The target is the bacterial competence protein ComEA, possibly a single domain of it.

Target sequence: MSTHLSVRRAVQVLICSLLPASVWAGPVDINSADAATIAKELQGIGLSKAQDIVEYREKNGAFKSADELRKIKGIGAKTLERNRVNIRMDSATAGARKGG

Starting minibinder sequence: SLEEEIENILIDIVQEILVKVKKKHPNLSPEKIAKIAKKLLREEYGLDVKSATFDKKYNEFDVIVTVGGRDFEGEFGLEAVEDAVKKAIAAENQ

Co-folded model of the target and the binder:
Amino acid sequence: MSTHLSVRRAVQVLICSLLPASVWAGPVDINSADAATIAKELQGIGLSKAQDIVEYREKNGAFKSADELRKIKGIGAKTLERNRVNIRMDSATAGARKGG
Amino acid sequence: SLEEEIENILIDIVQEILVKVKKKHPNLSPEKIAKIAKKLLREEYGLDVKSATFDKKYNEFDVIVTVGGRDFEGEFGLEAVEDAVKKAIAAENQ
């Protein structure tokens, strides 16, 4: 169990900004990330689809589950399954988060 | 990229056809709608449709079109198609 949670968070933010190929940088929060980040981190989702994701959440509110992405034209179950390990939905709280 | 542009064009065409078929046949099963959509995509657009099916598990249409030896898969939620039909009907009544 971590005994220094606040220190670990500060170090994680700093390390993530210095470590370009970290596994811990893989997940993207679809409720807060910009289109460029979404397109970069999710396979099979180009900039056009990533912009649609951003527009959807602005118009309809935050995604409550990854499965809501299927309401976007051209995004469905296979695309979701390929990307599930990289999709986060931390509501209004955006940022690097992981247990590592 | 060229692949993304091709994919976007195909997605728009397939969705247009799915909406057209669902609007014309609102009470047909999604499986039959997929079958009709496949036929229309081939006949109206000359597309090489590898498959067009309805996945009950995810409640979505899965359409695979081959262009230049590459397969492009489009996935279309039934709810999204139904919403598009409602919008199309509303636009006709304006």
């Amino acid at each position: 169990m971590s005994t220094h949670l606040s220190v670990r968070r500060a170090v994680q933010v700093l390390i993530c900004s210095l470590l370009p190929a970290s596994v811990w940088a893989g997940p993207v929060d679809i409720n807060s990330a910009d289109a460029a980040t979404i397109a970069k981190e999710l396979q099979g989702i180009g900039l056009s689809k990533a912009q649609d994701i951003v527009e959807y959440r602005e118009k309809n509110g935050a995604f409550k589950s990854a499965d809501e992405l299927r309401k976007i034209k051209g995004i469905g179950a296979k695309t979701l399954e390929r990307n599930r390990v990289n999709i986060r939905m931390d509501s209004a709280t955006a940022g690097a988060r992981k247990g590592g | 990229s060229l692949e993304e542009e091709i994919e976007n064009i195909l997605i728009d065409i397939v969705q247009e056809i799915l909406v057209k078929v669902k609007k014309k046949h609102p009470n047909l099963s999604p499986e039959k709608i997929a079958k009709i959509a496949k036929k229309l995509l081939r006949e109206e657009y000359g597309l090489d449709v590898k498959s067009a099916t309805f996945d009950k598990k995810y409640n979505e249409f899965d359409v695979i079109v081959t262009v230049g030896g590459r397969d492009f898969e489009g996935e279309f939620g039934l709810e999204a198609v139904e919403d598009a039909v409602k919008k199309a009907i509303a636009a006709e009544n304006q």

Every structure and outcome here is computed, and none rests on a binding measurement.

The first candidate, Ile11Arg in the binder's first helix, is predicted to bind more weakly than the starting design. A branched hydrocarbon side chain gives way to a long, positively charged one. Neither design docks in a reliable position, so no particular contact can be blamed. The starting design remains the reference, the best design so far, on which each new candidate is built.

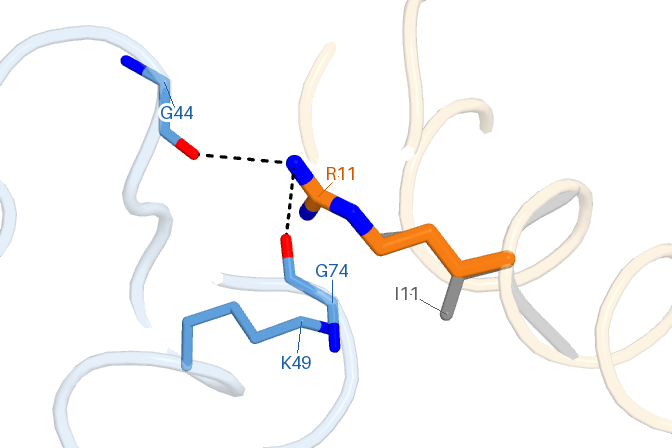
Ile11Arg with target Gly44, Lys49 and Gly74, the old binder overlaid on the new pose; in close-ups the old side chain is gray, the new one orange and target residues blue. Throughout, dashed lines are the polar contacts of just the one model drawn; the discussion ignores those that don't recur across predictions.

Asp55Lys, in the binder's first strand, leaves predicted binding essentially unchanged. The charge is reversed, but the placement on the target is as uncertain as before, and the change is dropped.

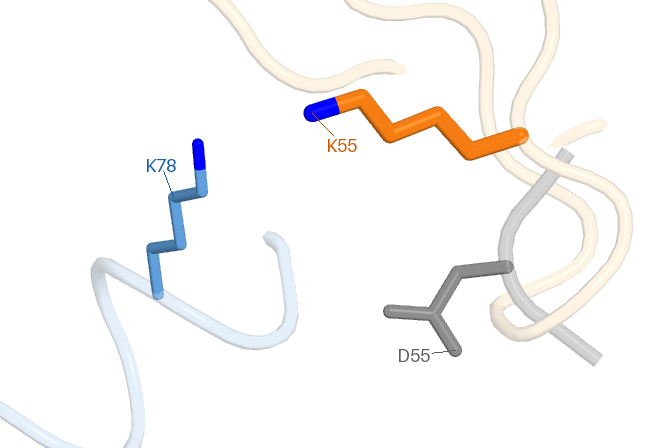
Asp55Lys, shown with target Lys78.

Glu75Thr, in the third strand, is disfavored by the calculation. It removes a negative charge and shortens the side chain. With no dependable model of either complex, the cause stays open.

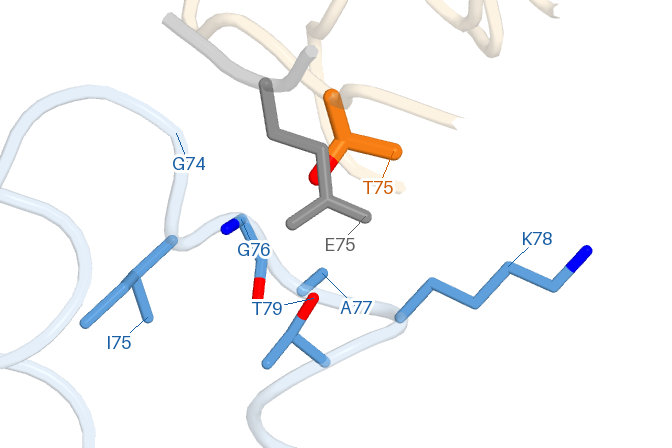
Glu75Thr, shown with target residues Gly74 through Thr79.

With Glu79Met in the third helix, predicted binding stays about the same. Exchanging an acid for a flexible, nonpolar side chain does not settle the binder onto the target, and the glutamate is kept.

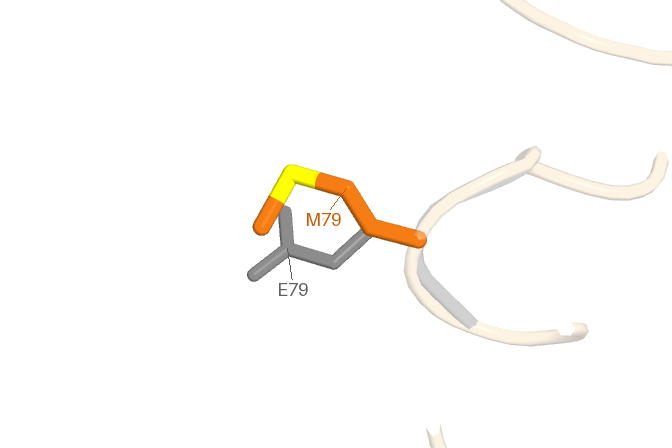
Glu79Met, with the old binder overlaid on the new pose and no target residue near enough to draw.

Tyr58Glu, in a binder loop, also makes little predicted difference. An acid replaces an aromatic ring, yet the docking remains unresolved. The reference is still the starting design.

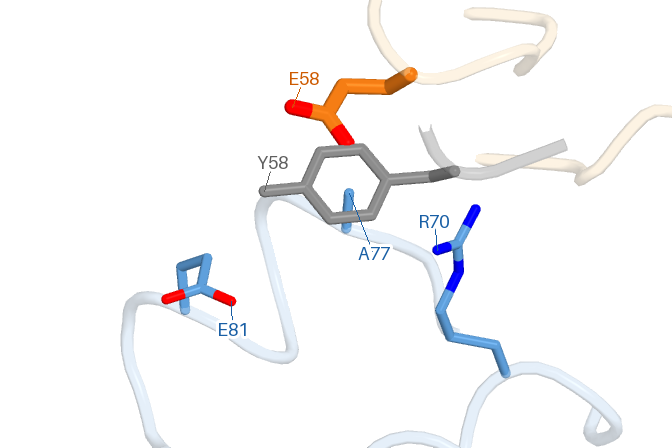
Tyr58Glu, shown with target Arg70, Ala77 and Glu81.

For Phe76Tyr in the third strand, predicted binding is about unchanged. The ring gains a hydroxyl group, but no trustworthy interface emerges, and phenylalanine stays. A neutral result without a defined interface says little about what a position needs.

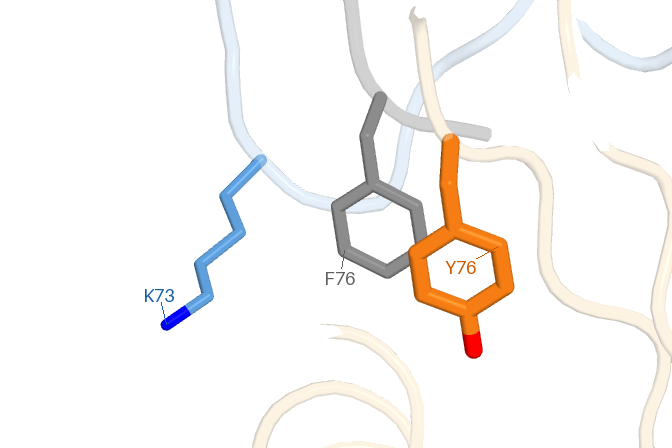
Phe76Tyr, shown with target Lys73.

Gly77Trp, also in the third strand, is predicted to bind far more tightly. The binder now has a well-defined position, with the tryptophan lying against Arg70 and Lys71 in a target helix. Arginine and lysine carry their charges at the ends of long hydrocarbon stems, and a broad aromatic ring can rest on those stems and interact favorably with the charges. Glycine has no side chain to offer, so the ring plausibly supplies an anchor that was missing. This candidate becomes the reference.

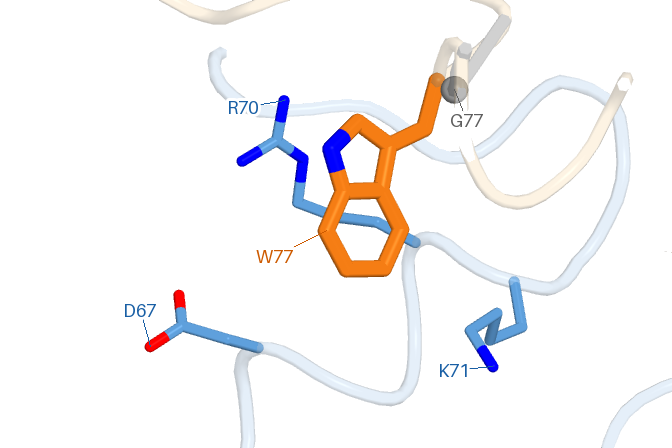
Gly77Trp, shown with target Asp67, Arg70 and Lys71.

Gln15Tyr, in the first helix, greatly improves predicted binding. The glutamine already rests against Lys73 in a target loop, and the tyrosine has the same partner. The gain may therefore lie in the quality of the contact, since a flat, rigid ring gives a lysine more surface to lie along than a flexible amide does. The reference now carries both Trp77 and Tyr15.

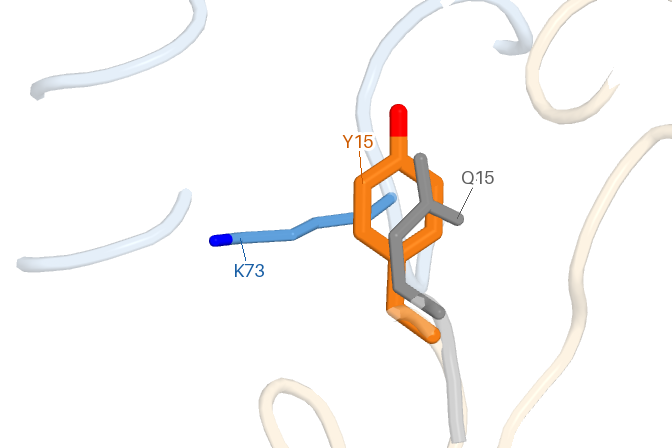
Gln15Tyr, shown with target Lys73.

Tyr45Lys, in the second helix, leaves predicted binding much as it is. Neither side chain makes a persistent contact with the target, which fits the lack of effect. Elsewhere, binder Glu4 comes to touch target Gly46, but this brings no net benefit, and the change is not kept.

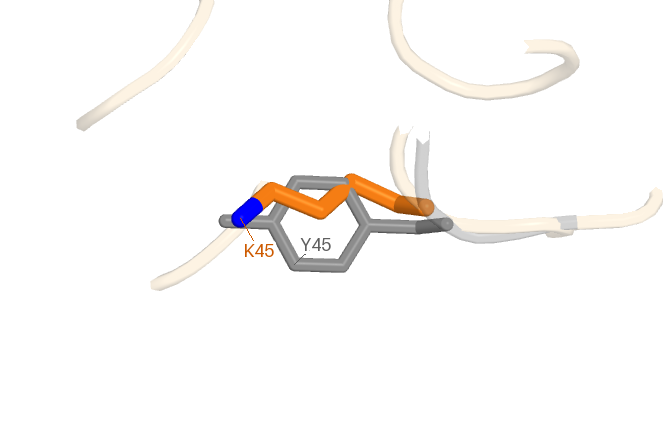
Tyr45Lys, with the old binder overlaid on the new pose and no target residue within drawing range.

Trp77Gln sharply reduces predicted binding. The ring that covers target Arg70 and Lys71 is gone, and the binder no longer docks reliably. Glutamine can form hydrogen bonds, but it apparently cannot stand in for a large aromatic surface. Tryptophan is retained.

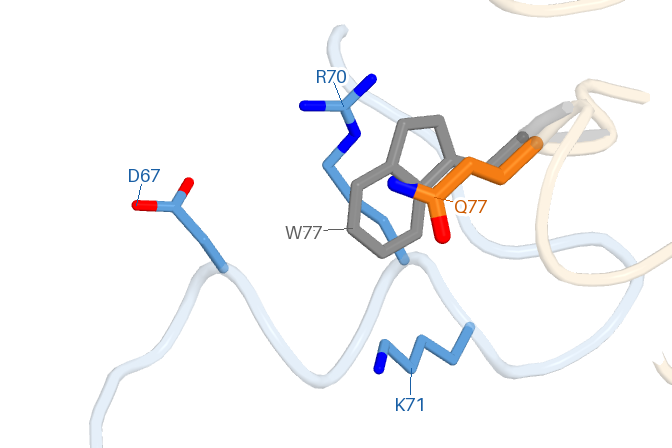
Trp77Gln, shown with target Asp67, Arg70 and Lys71.

Glu75Thr, made this time on the reference with Tyr15 and Trp77, is predicted to bind more weakly. The binder's glutamate lies against target Gly76 and Lys78 and hydrogen bonds to the backbone of Ala77, Lys78 and Thr79, as well as to the Thr79 side chain. These last three residues begin a target helix, where exposed backbone NH groups and a partial positive charge typically welcome a carboxylate.

Threonine keeps the backbone-to-backbone hydrogen bond with target Gly74 and the contact with Gly76, but loses the rest, probably because it is too short and lacks the charge. The salt bridge from binder Glu73 to target Lys78 disappears too. The glutamate stays.

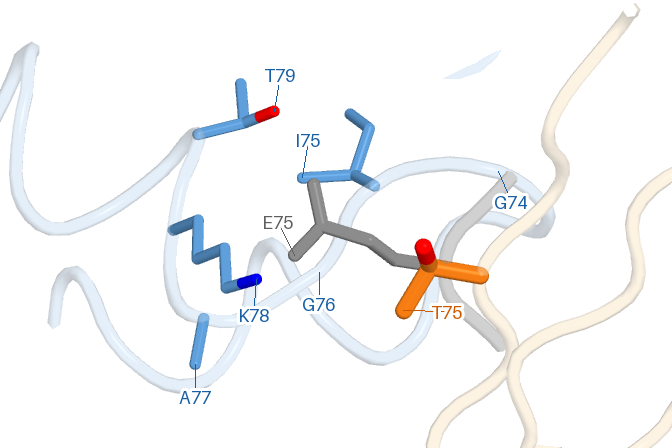
Glu75Thr, shown with the target stretch from Gly74 to Thr79.

Trp77Asp is strongly disfavored by the calculation. The aspartate still touches target Arg70 and even forms a salt bridge with it, while binder Glu75 gains a hydrogen bond to the backbone of target Gly76. The contact with target Lys71, however, is lost. Together with the glycine and glutamine results, this suggests that the site rewards broad coverage of both basic side chains more than a complementary charge. The reference keeps Trp77.

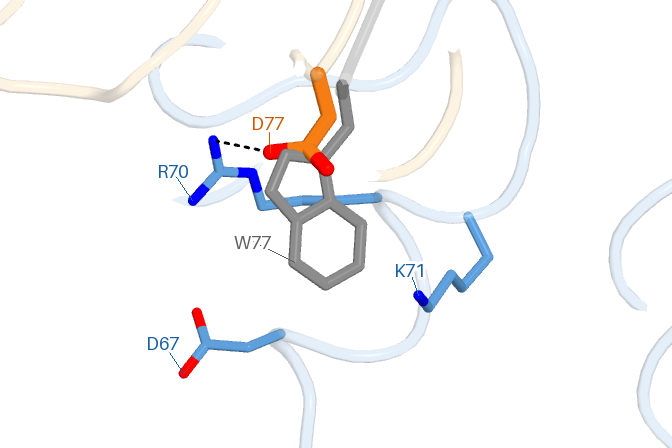
Trp77Asp, shown with target Asp67, Arg70 and Lys71.

With Glu60Gln in the second strand, predicted binding is practically unchanged. The glutamate forms a salt bridge with target Arg70, touches Gly76 and hydrogen bonds to the backbone of Ala77. Glutamine loses the Gly76 contact, but keeps the bond to Ala77 and meets Arg70 through an ordinary hydrogen bond. A polar group with the same reach seems sufficient, even without a charge. As nothing is gained, Glu60 remains.

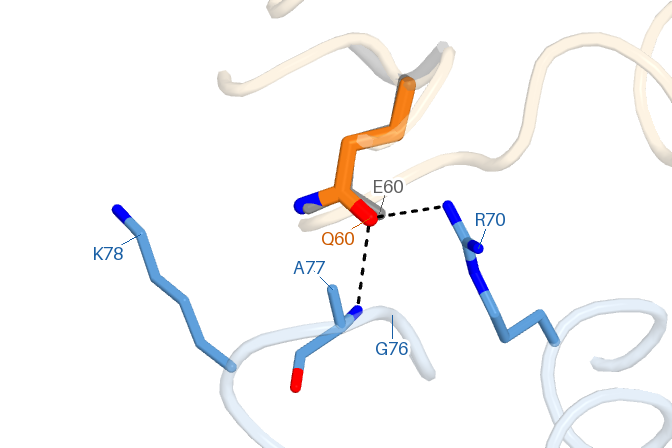
Glu60Gln, shown with target Arg70, Gly76, Ala77 and Lys78.

Glu7Thr, in the first helix, reduces predicted binding. The glutamate makes a salt bridge with Lys49 in a target helix, whereas the shorter, neutral threonine only grazes that lysine. Losing the ion pair is the likely cost, although this change cannot separate charge from length. It is not carried forward.

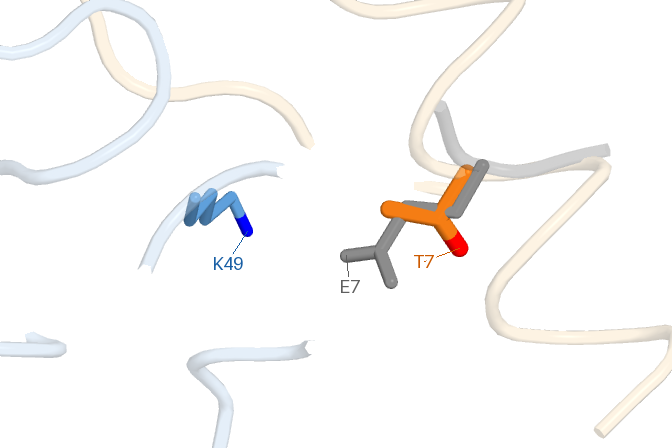
Glu7Thr, shown with target Lys49.

Tyr58Val, in the binder loop, is favored by the calculation. Both residues hydrogen bond through their backbone to target Arg70 and rest against target Ala77, so the contacts do not explain the gain. A compact, branched side chain may simply fit the loop better. The earlier glutamate at this position offers little comparison, because that binder had no settled placement. Val58 joins Tyr15 and Trp77 in the reference.

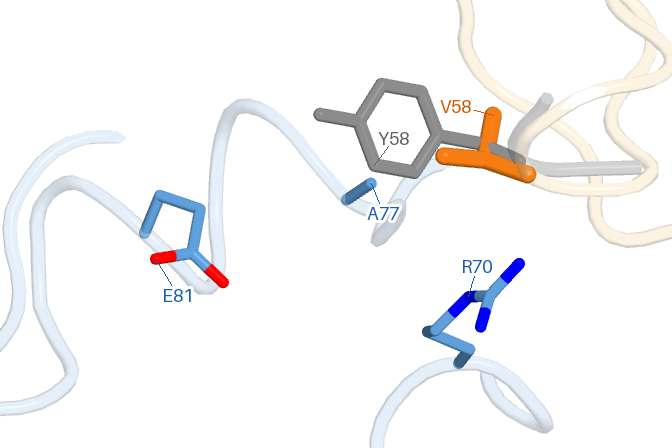
Tyr58Val, shown with target Arg70, Ala77 and Glu81.

Glu60Ile is predicted to bind far more weakly. In the reference, the glutamate pairs with target Arg70, lies against Gly76 and Ala77, and hydrogen bonds to the Ala77 backbone. With isoleucine, the model no longer places the binder with any certainty. Since glutamine is tolerated, the likely problem is the loss of side-chain hydrogen bonding, perhaps compounded by the branched shape. Glu60 is kept.

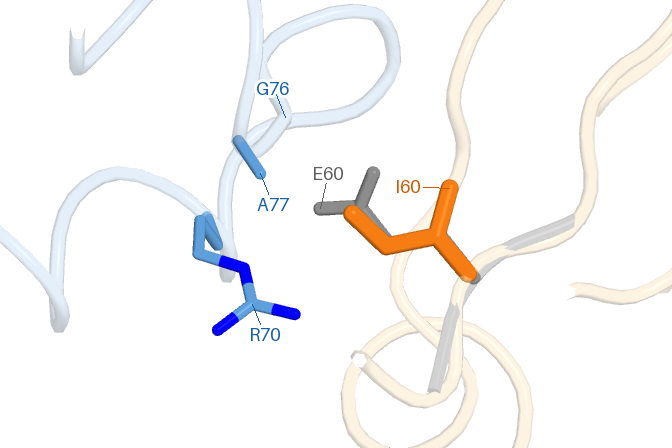
Glu60Ile, with the variant overlaid on the earlier design's pose and target Arg70, Gly76 and Ala77 drawn.

Glu75Thr, now on the reference that includes Val58, lowers predicted binding once again. Threonine preserves the backbone pairing with target Gly74 and makes a hydrogen bond to the backbone of Gly76. It gives up the glutamate's packing against target Gly76 and Lys78 and its bonds to Ala77, Lys78 and Thr79. The new bond appears to be poor compensation for that network, and the reference stands.

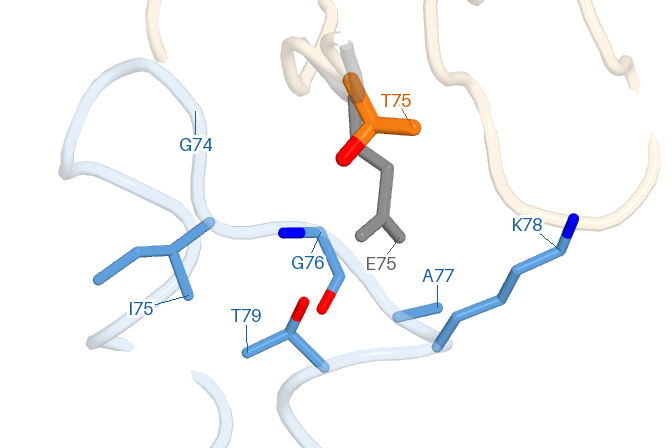
Glu75Thr, shown with target Gly74, Ile75, Gly76, Ala77, Lys78 and Thr79.

The best design overall combines Gln15Tyr, Tyr58Val and Gly77Trp. It is predicted to bind far more tightly than the starting design, and its interface is modelled with confidence.

Final sequence: SLEEEIENILIDIVYEILVKVKKKHPNLSPEKIAKIAKKLLREEYGLDVKSATFDKKVNEFDVIVTVGGRDFEGEFWLEAVEDAVKKAIAAENQ

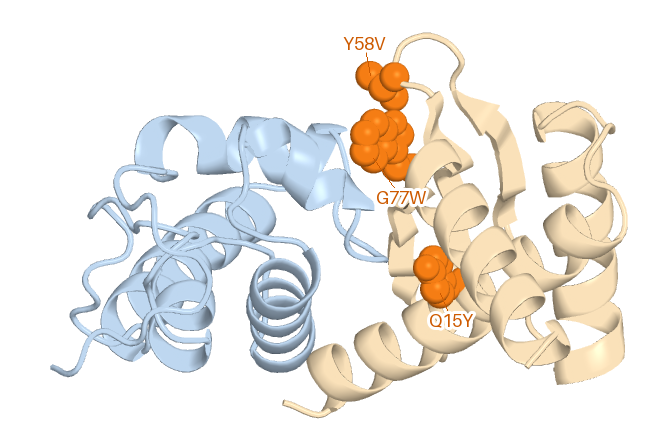
The final complex, with the target in pale blue, the binder in pale orange and the side chains that differ from the start as orange spheres.

On this lysine- and arginine-rich face of ComEA, the predictions favor aromatic rings laid against basic side chains, supported by well-placed acids. The largest gains come from tryptophan at binder position 77, covering target Arg70 and Lys71, and tyrosine at position 15, against target Lys73. Compact valine is preferred to tyrosine at binder position 58, beside target Ala77.

The calculation also favors polar groups that reach the start of the target helix at Ala77 to Thr79. Binder position 75 does best with glutamate, while position 60 accepts glutamate or glutamine, either of which engages target Arg70 and the Ala77 backbone. Glutamate at binder position 7 is favored as a partner for target Lys49.

Other modelled contacts are present, though their individual worth is not established. Binder Asp12, Glu73 and Asp83 form salt bridges with target Lys73, Lys78 and Lys71, respectively. Binder Ile11 and Phe76 lie against target Lys73, with Ile11 also touching Gly74, and binder Glu79 and Ala80 flank target Lys71.

The predictions argue against glycine, glutamine or aspartate at binder position 77, against nonpolar isoleucine at 60, and against shortening the glutamates at 7 and 75 to threonine. Arginine at 11 is also disfavored, though only in a binder without a reliable pose. Even on so basic a surface, a new salt bridge is not predicted to make up for losing the tryptophan.